Substitutions in a nanobody against a YceI family protein

The target is a YceI family protein from Exilibacterium tricleocarpae: MKASWIKRICAMVALVATAGTAAADWQLDPSQSALYFASVKSDTIGEIHAFKTISGTMTKDGQVELLIDLASVETSIPIRNSRMKDMLFEVAKFPQARVSAKVDYPRFNQLGAGESLTQALSIDLELHDRRQTLQTEVQAVKLAGDRILVTAVRPILLNTGDFGLTEGVEKLRAIVQLPSISPMVPITINLVFARHTAP

The starting design is a 120-residue nanobody: QVQLQESGGGLVQPGGSLRLSCAASGSIFGILAMGWYRQAPGKQREQVATIRMLGDTNYADSVKGRFTISRDNAKNTVYLQMNSLKPEDTAVYYCNAGVILKSGGLVDSWGQGTQVTVSS

Predicted starting complex, target first:
Amino acid sequence: MKASWIKRICAMVALVATAGTAAADWQLDPSQSALYFASVKSDTIGEIHAFKTISGTMTKDGQVELLIDLASVETSIPIRNSRMKDMLFEVAKFPQARVSAKVDYPRFNQLGAGESLTQALSIDLELHDRRQTLQTEVQAVKLAGDRILVTAVRPILLNTGDFGLTEGVEKLRAIVQLPSISPMVPITINLVFARHTAP
Amino acid sequence: QVQLQESGGGLVQPGGSLRLSCAASGSIFGILAMGWYRQAPGKQREQVATIRMLGDTNYADSVKGRFTISRDNAKNTVYLQMNSLKPEDTAVYYCNAGVILKSGGLVDSWGQGTQVTVSS
């Protein structure tokens, strides 16, 4: 009885005490989150597009990881959605954009409702066939219900040439007979993280 | 819904090498962090190495310089190259992954484990 009891207790304690790498403290709420990007055609005509499907987590060591489903691109024009998926993003080969960043977790976790902080971030972005590091600054605001809103303080600027997208942009330009499509893409984010309770 | 399958364990002499593999399968939208944990008889399970989605790694002090974790995102597979093995490395090695399901849920998935024995 004593040896059996000790073995059973040790086994249960070991199983309960070990948390996996997926022990996320926060999970992105996709219904309250948005990523928009702008395109500029013919030098002067701006249009706003979105990705509808974004997922992500923040762990207690401050790691933020986001997955963006590139097939969820929405431009309000169905043929343009199809063309961006097939010709620009090549979603059959590269279905997701992947984002990694590190935040100051103690500062994020200590926020009370209505409080905010600002942090400079290096964002690692894998998009298409390339990976680049982007510099930005985010504001985090603590919301009611144990949620955090994260926004970029300014638009994030992306050059399509840095991600191997030049050929795809040219294909899109040519098929609709535009004089130009800008390679510079402004991006805005509004991300809501909700507390995640791991089992 | 999600299965992690380890392979590559076995018996090896001190100073030898083994390479563990773990492939994830199922209704997967994406995989975040992946890692290897180990449990020796009578001890608690401990983290050995982890690797984030874009390649950031972390190692237990006891394995730094001897073990290398890597991943192939196209294959949903994580690897552990174990060099200069010691009798103290004898344990059951478990694969772990944070998985986002196609349904949107986040699950913390574990493999069943593979035995590594370093003869002494």

Residues are numbered sequentially along each chain, not by an antibody scheme. All structures and binding outcomes here are computer predictions, not measurements.

The nanobody sits against the target's strands and an N-terminal loop. In CDR1, F29 and L32 flank target L67. In CDR2, R52 forms a salt bridge with target D61, the M53 backbone hydrogen-bonds to target E65, and L54 lies among target R98, D124, E126 and R131. In CDR3, I100 meets target S55, and L106 meets target T57 and H196. Nanobody A33, Y37, T50 and N96 gather around the target loop at T21.

1. Problem: Is binding preserved, improved or reduced following G35Q? Solution: Reduced, the prediction says. G35 in CDR1 only grazes target T21, and with glutamine the nanobody has no reliable placement. A long side chain may not fit beside the loop in this arrangement.

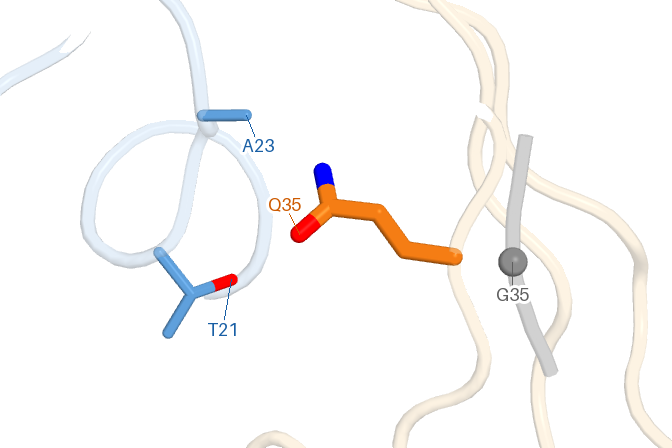
G35Q near target T21 and A23, with the old side chain gray, the new one orange and target residues blue. In every panel, a dashed line is a polar contact in that particular model; the text goes by what most predictions agree on, which may be fewer bonds.

2. Problem: Would the L32D variant outcompete the starting design? Solution: No, it is predicted to lose by a wide margin. L32 rests on target T57, E65 and L67, whereas the aspartate candidate finds no convincing pose. It probably sacrifices nonpolar packing while bringing a negative charge close to target E65.

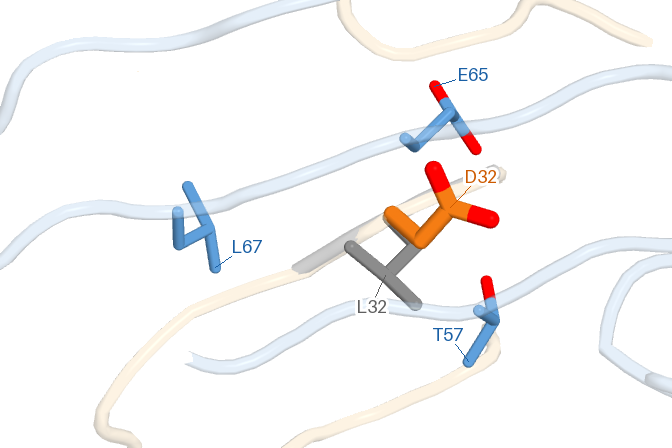
L32D laid onto the earlier design's pose, with target T57, E65 and L67.

3. Problem: Does the A33T variant hold the target more tightly? Solution: Seemingly not; its predicted grip loosens. A33 in CDR1 packs against target T21, and with threonine the pose becomes uncertain. The branched side chain may need more room than this spot offers.

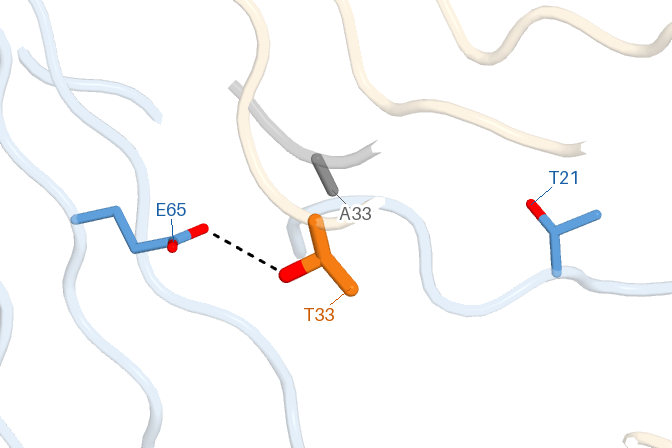
A33T with target T21 and E65.

4. Problem: Is binding preserved, improved or reduced following D108T? Solution: Reduced, as modelled. D108 in CDR3 only brushes target G20 and A22, yet the threonine candidate cannot be placed with confidence. Such faint contacts do not explain the loss.

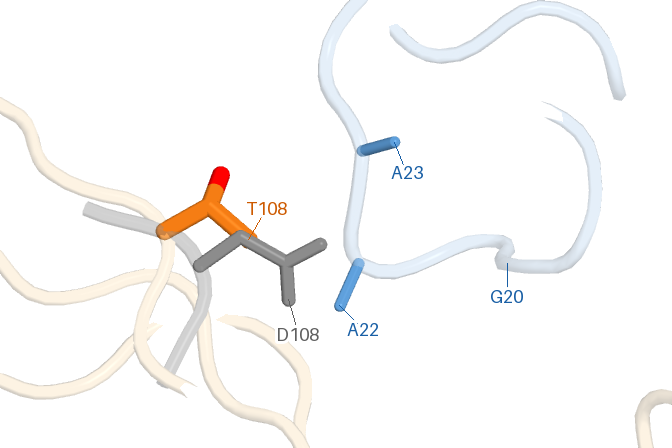
D108T with target G20, A22 and A23.

5. Problem: Would R52H/L106Y outcompete the starting design? Solution: Yes, it is predicted to win by a wide margin, and both substitutions carry forward. H52 gives up the salt bridge to target D61 but still packs on Q63 and E65. Y106 keeps leucine's contacts with target T57 and H196 and also reaches A24 and Q27. The pose shifts, letting nanobody D56 and N58 hydrogen-bond to target Q63 and D61, respectively. A broader ring and a more compact CDR2 side chain may both help, but this pairing cannot separate their effects.

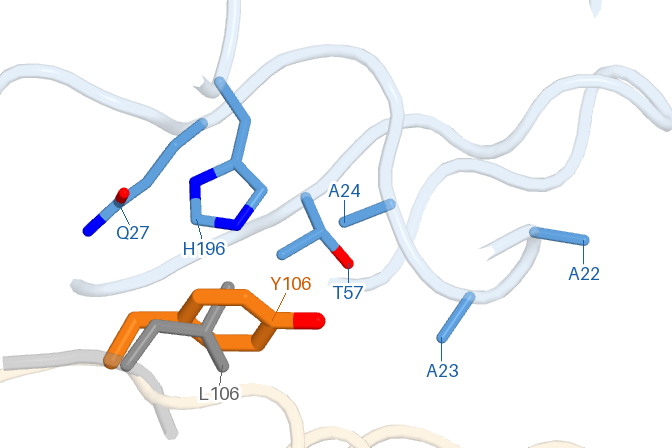
L106Y with target A24, Q27, T57 and H196.

6. Problem: Does adding D108S make the nanobody hold on more tightly? Solution: Seemingly not; its predicted grip loosens greatly. In the best design so far, D108 hydrogen-bonds to target H196. Serine barely reaches target A23, and the pose moves. It may be too short to span the gap that aspartate bridges.

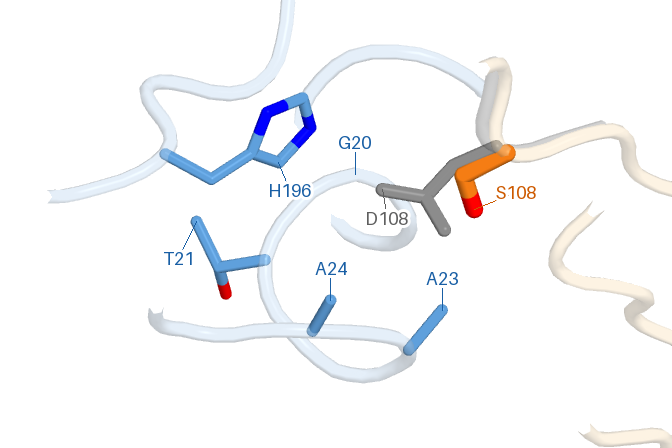
D108S with target A23, A24 and H196.

7. Problem: Is binding preserved, improved or reduced following Y106R? Solution: Greatly reduced, by prediction. Of tyrosine's target partners, A24, Q27, T57 and H196, arginine keeps only T57. The nanobody shifts, drawing L32 off target G56 and T57 and F29 toward target T53, I54 and S55. A flexible, charged chain seems a poor replacement for a flat ring here.

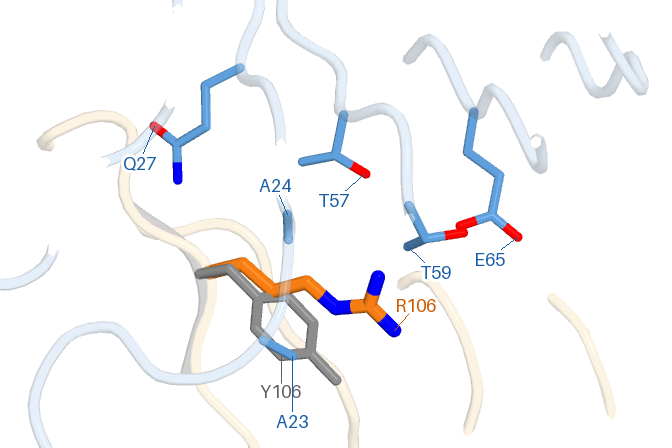
Y106R with target A24, Q27 and T57, the old binder laid onto the new pose.

8. Problem: Would the G30A variant outcompete the best design so far? Solution: No, it is expected to lose badly. G30 in CDR1 skims target L67 and Q96, while alanine packs on L67. That closer contact does not account for the loss; perhaps the loop needs glycine's backbone freedom.

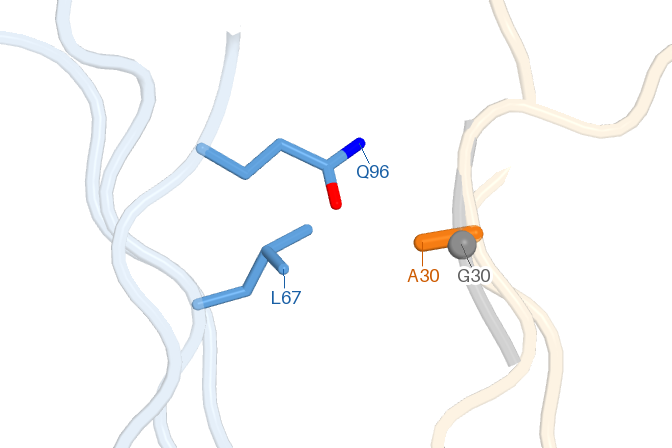
G30A with target L67 and Q96.

9. Problem: Does the Y106S variant hold the target more tightly? Solution: Seemingly not; its modelled grip is far looser. Serine offers a hydroxyl without the ring that covers target A24, Q27, T57 and H196, and no dependable pose emerges. Together with the arginine result, this suggests that the ring's packing surface matters.

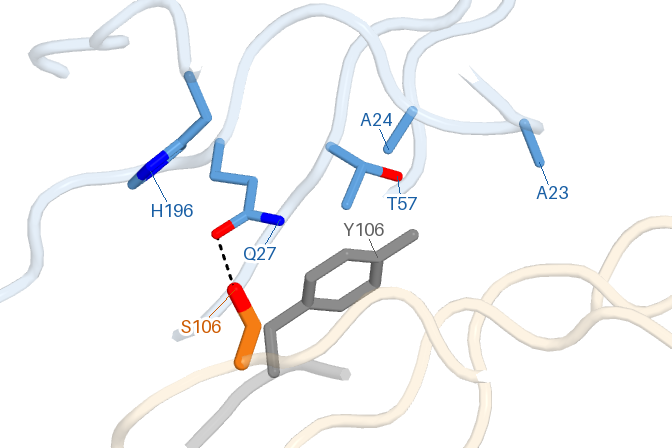
Y106S with target A24, Q27, T57 and H196.

10. Problem: Is binding preserved, improved or reduced following F29S? Solution: Sharply reduced, in the prediction. Serine keeps the backbone hydrogen bond to target Q96 and adds one from its side chain, but loses phenylalanine's packing on target L67, D69 and Q96. The new bond apparently cannot make up for uncovering that surface.

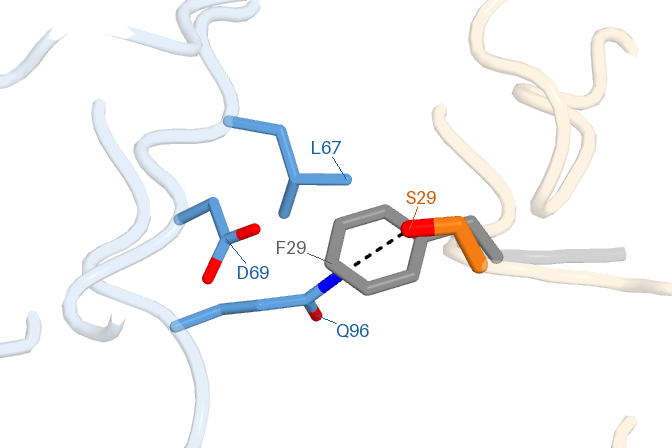
F29S with target L67, D69 and Q96.

11. Problem: Would G30I/D108S outcompete the best design so far? Solution: No, it is predicted to fall far behind. Isoleucine adds bulk where glycine skims target L67 and Q96, serine replaces the partner of target H196, and the pose is left unresolved. D108S alone is already costly, so the share due to G30I is unknown.

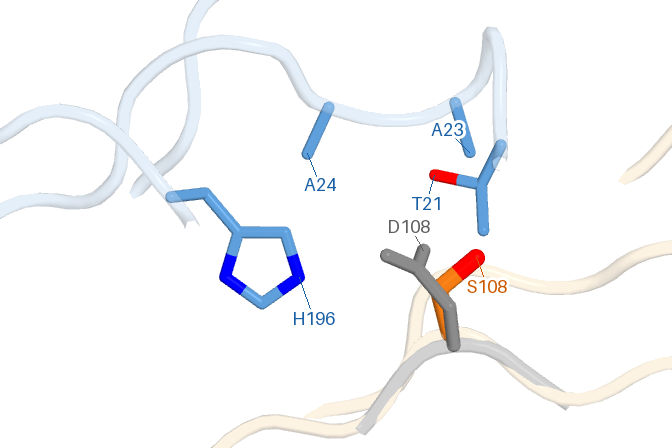
D108S with target A23, A24 and H196, the variant laid onto the earlier design's pose.

12. Problem: Does the D108N variant hold the target more tightly? Solution: Seemingly not; its predicted grip stays similar, and D108 is kept. Asparagine loses the bond to target H196 and packs on A23, while nanobody A33 and H52 gain hydrogen bonds to target E65. These may compensate. Neither the charge nor the H196 bond looks essential, so aspartate's size and shape may be what serine and threonine lack.

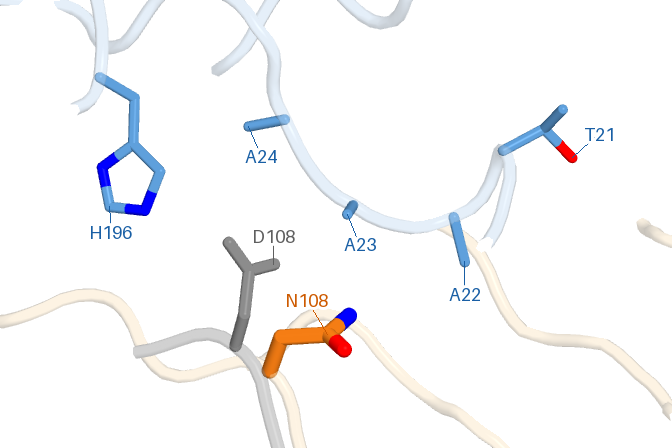
D108N with target A23 and H196.

13. Problem: Is binding preserved, improved or reduced following I100S? Solution: Improved, as computed, so serine carries forward. I100 packs on target S55 and L67, whereas serine hydrogen-bonds to S55. The pose shifts: nanobody L32 trades target T57 for S55, Y37 reaches target A23, and Y106 leaves target A24 and H196. A small polar residue seems to suit the target's hydroxyl and may let the nanobody settle differently.

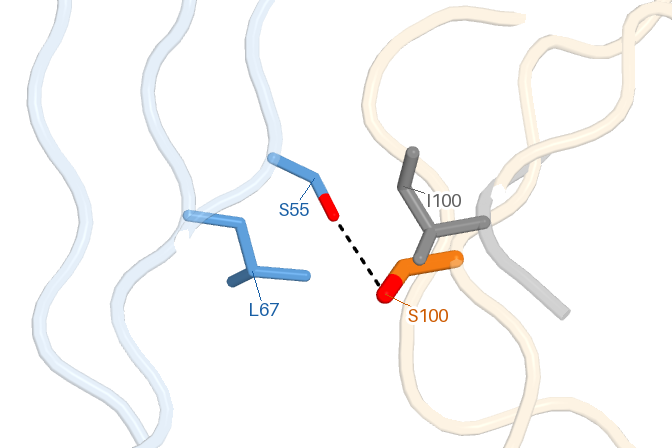
I100S with target S55 and L67.

14. Problem: Would L54I/D56E outcompete the best design so far? Solution: No, it is predicted to lose heavily. I54 loses leucine's packing on target R98 and E126 and the backbone bond to R131. E56 scarcely touches target Q63, to which aspartate hydrogen-bonds despite the nearby negative charges of target E65 and D124. Both changes conserve chemistry, so shape and reach probably matter, though either could be responsible.

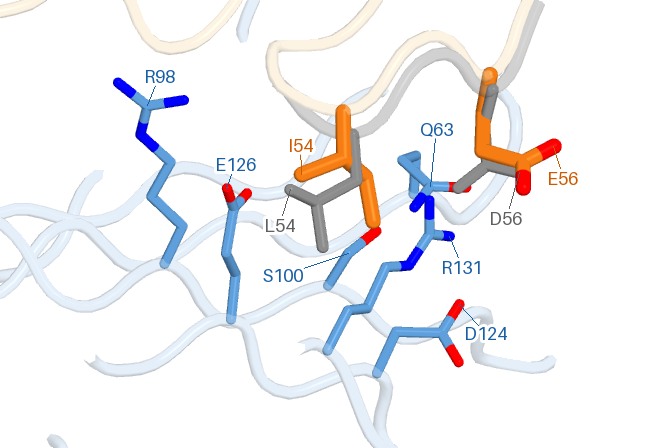
L54I/D56E with target Q63, R98, E126 and R131.

15. Problem: Does G35Q, made on the best design so far, tighten its hold? Solution: Seemingly yes; predicted binding improves, and Q35 carries forward. Glycine has no lasting target contact here, but glutamine hydrogen-bonds to the backbone of target A23. Nanobody Y37 moves from target A23 to T21, L32 regains target T57, and N58 loses its bond to target D61. The same substitution hurts the starting design, so the intervening pose shifts have probably made room for it.

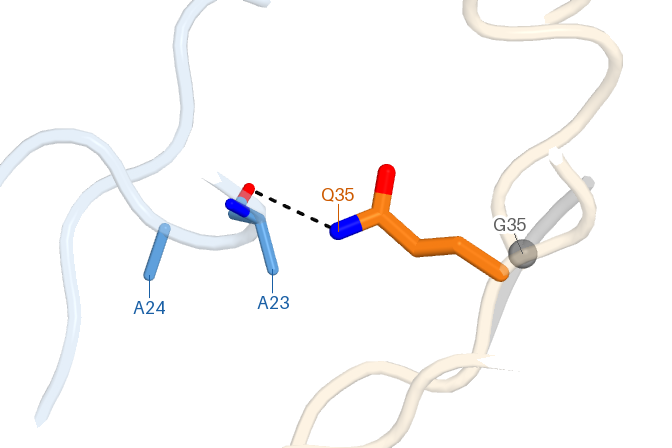
G35Q with target A23 and A24.

16. Problem: Is binding preserved, improved or reduced following H52R/S100I? Solution: Much reduced, by prediction. Arginine forms salt bridges with target D61 and E65 in place of histidine's hydrogen bonds, but loses T59. Isoleucine swaps the bond to target S55 for packing on S55 and L67. The pose shifts, pulling nanobody L32 off target S55 and G56. Candidate 13 suggests that isoleucine bears some of the cost; arginine's part is unclear, but its salt bridges do not rescue the pair.

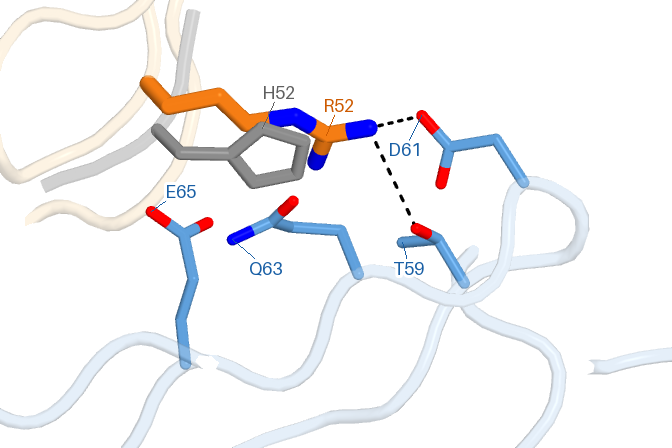
H52R with target T59, D61, Q63 and E65.

The best design overall is candidate 15, carrying G35Q/R52H/I100S/L106Y. It has a confidently modelled interface and is predicted to bind far better than the start: QVQLQESGGGLVQPGGSLRLSCAASGSIFGILAMQWYRQAPGKQREQVATIHMLGDTNYADSVKGRFTISRDNAKNTVYLQMNSLKPEDTAVYYCNAGVSLKSGGYVDSWGQGTQVTVSS

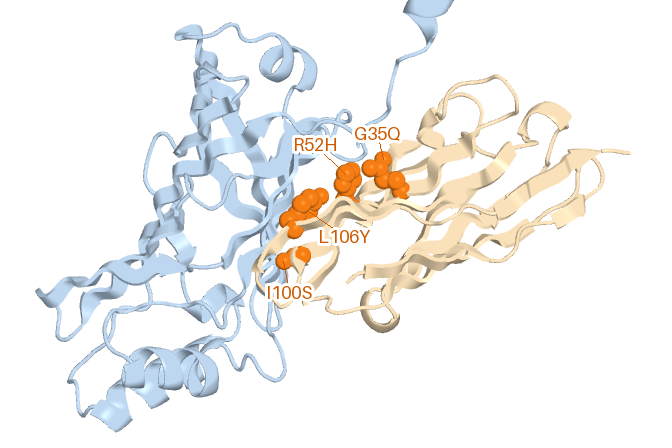
The whole final complex, target pale blue and binder pale orange, with side chains that differ from the start as orange spheres.

The predictions favor a binder that covers the target's strands with large, uncharged side chains: an aromatic F29 and an aliphatic L32 around target L67, and a Y106 ring over target Q27 and T57. They favor polar partners nearby: a small S100 for target S55 and, once the pose allows, a longer Q35 for the backbone of target A23. In CDR2, the preferred set is H52 at target D61 and E65, L54 against target R98 and R131, and D56 at target Q63, though none is tested alone. Nanobody position 108 does best with aspartate or asparagine.

The predictions disfavor added bulk at nanobody positions 30 and 33, an acid at 32, serine at 29, 106 or 108, threonine at 108, and arginine at 106. An extra hydrogen bond or salt bridge is not expected to help when it costs the surrounding fit.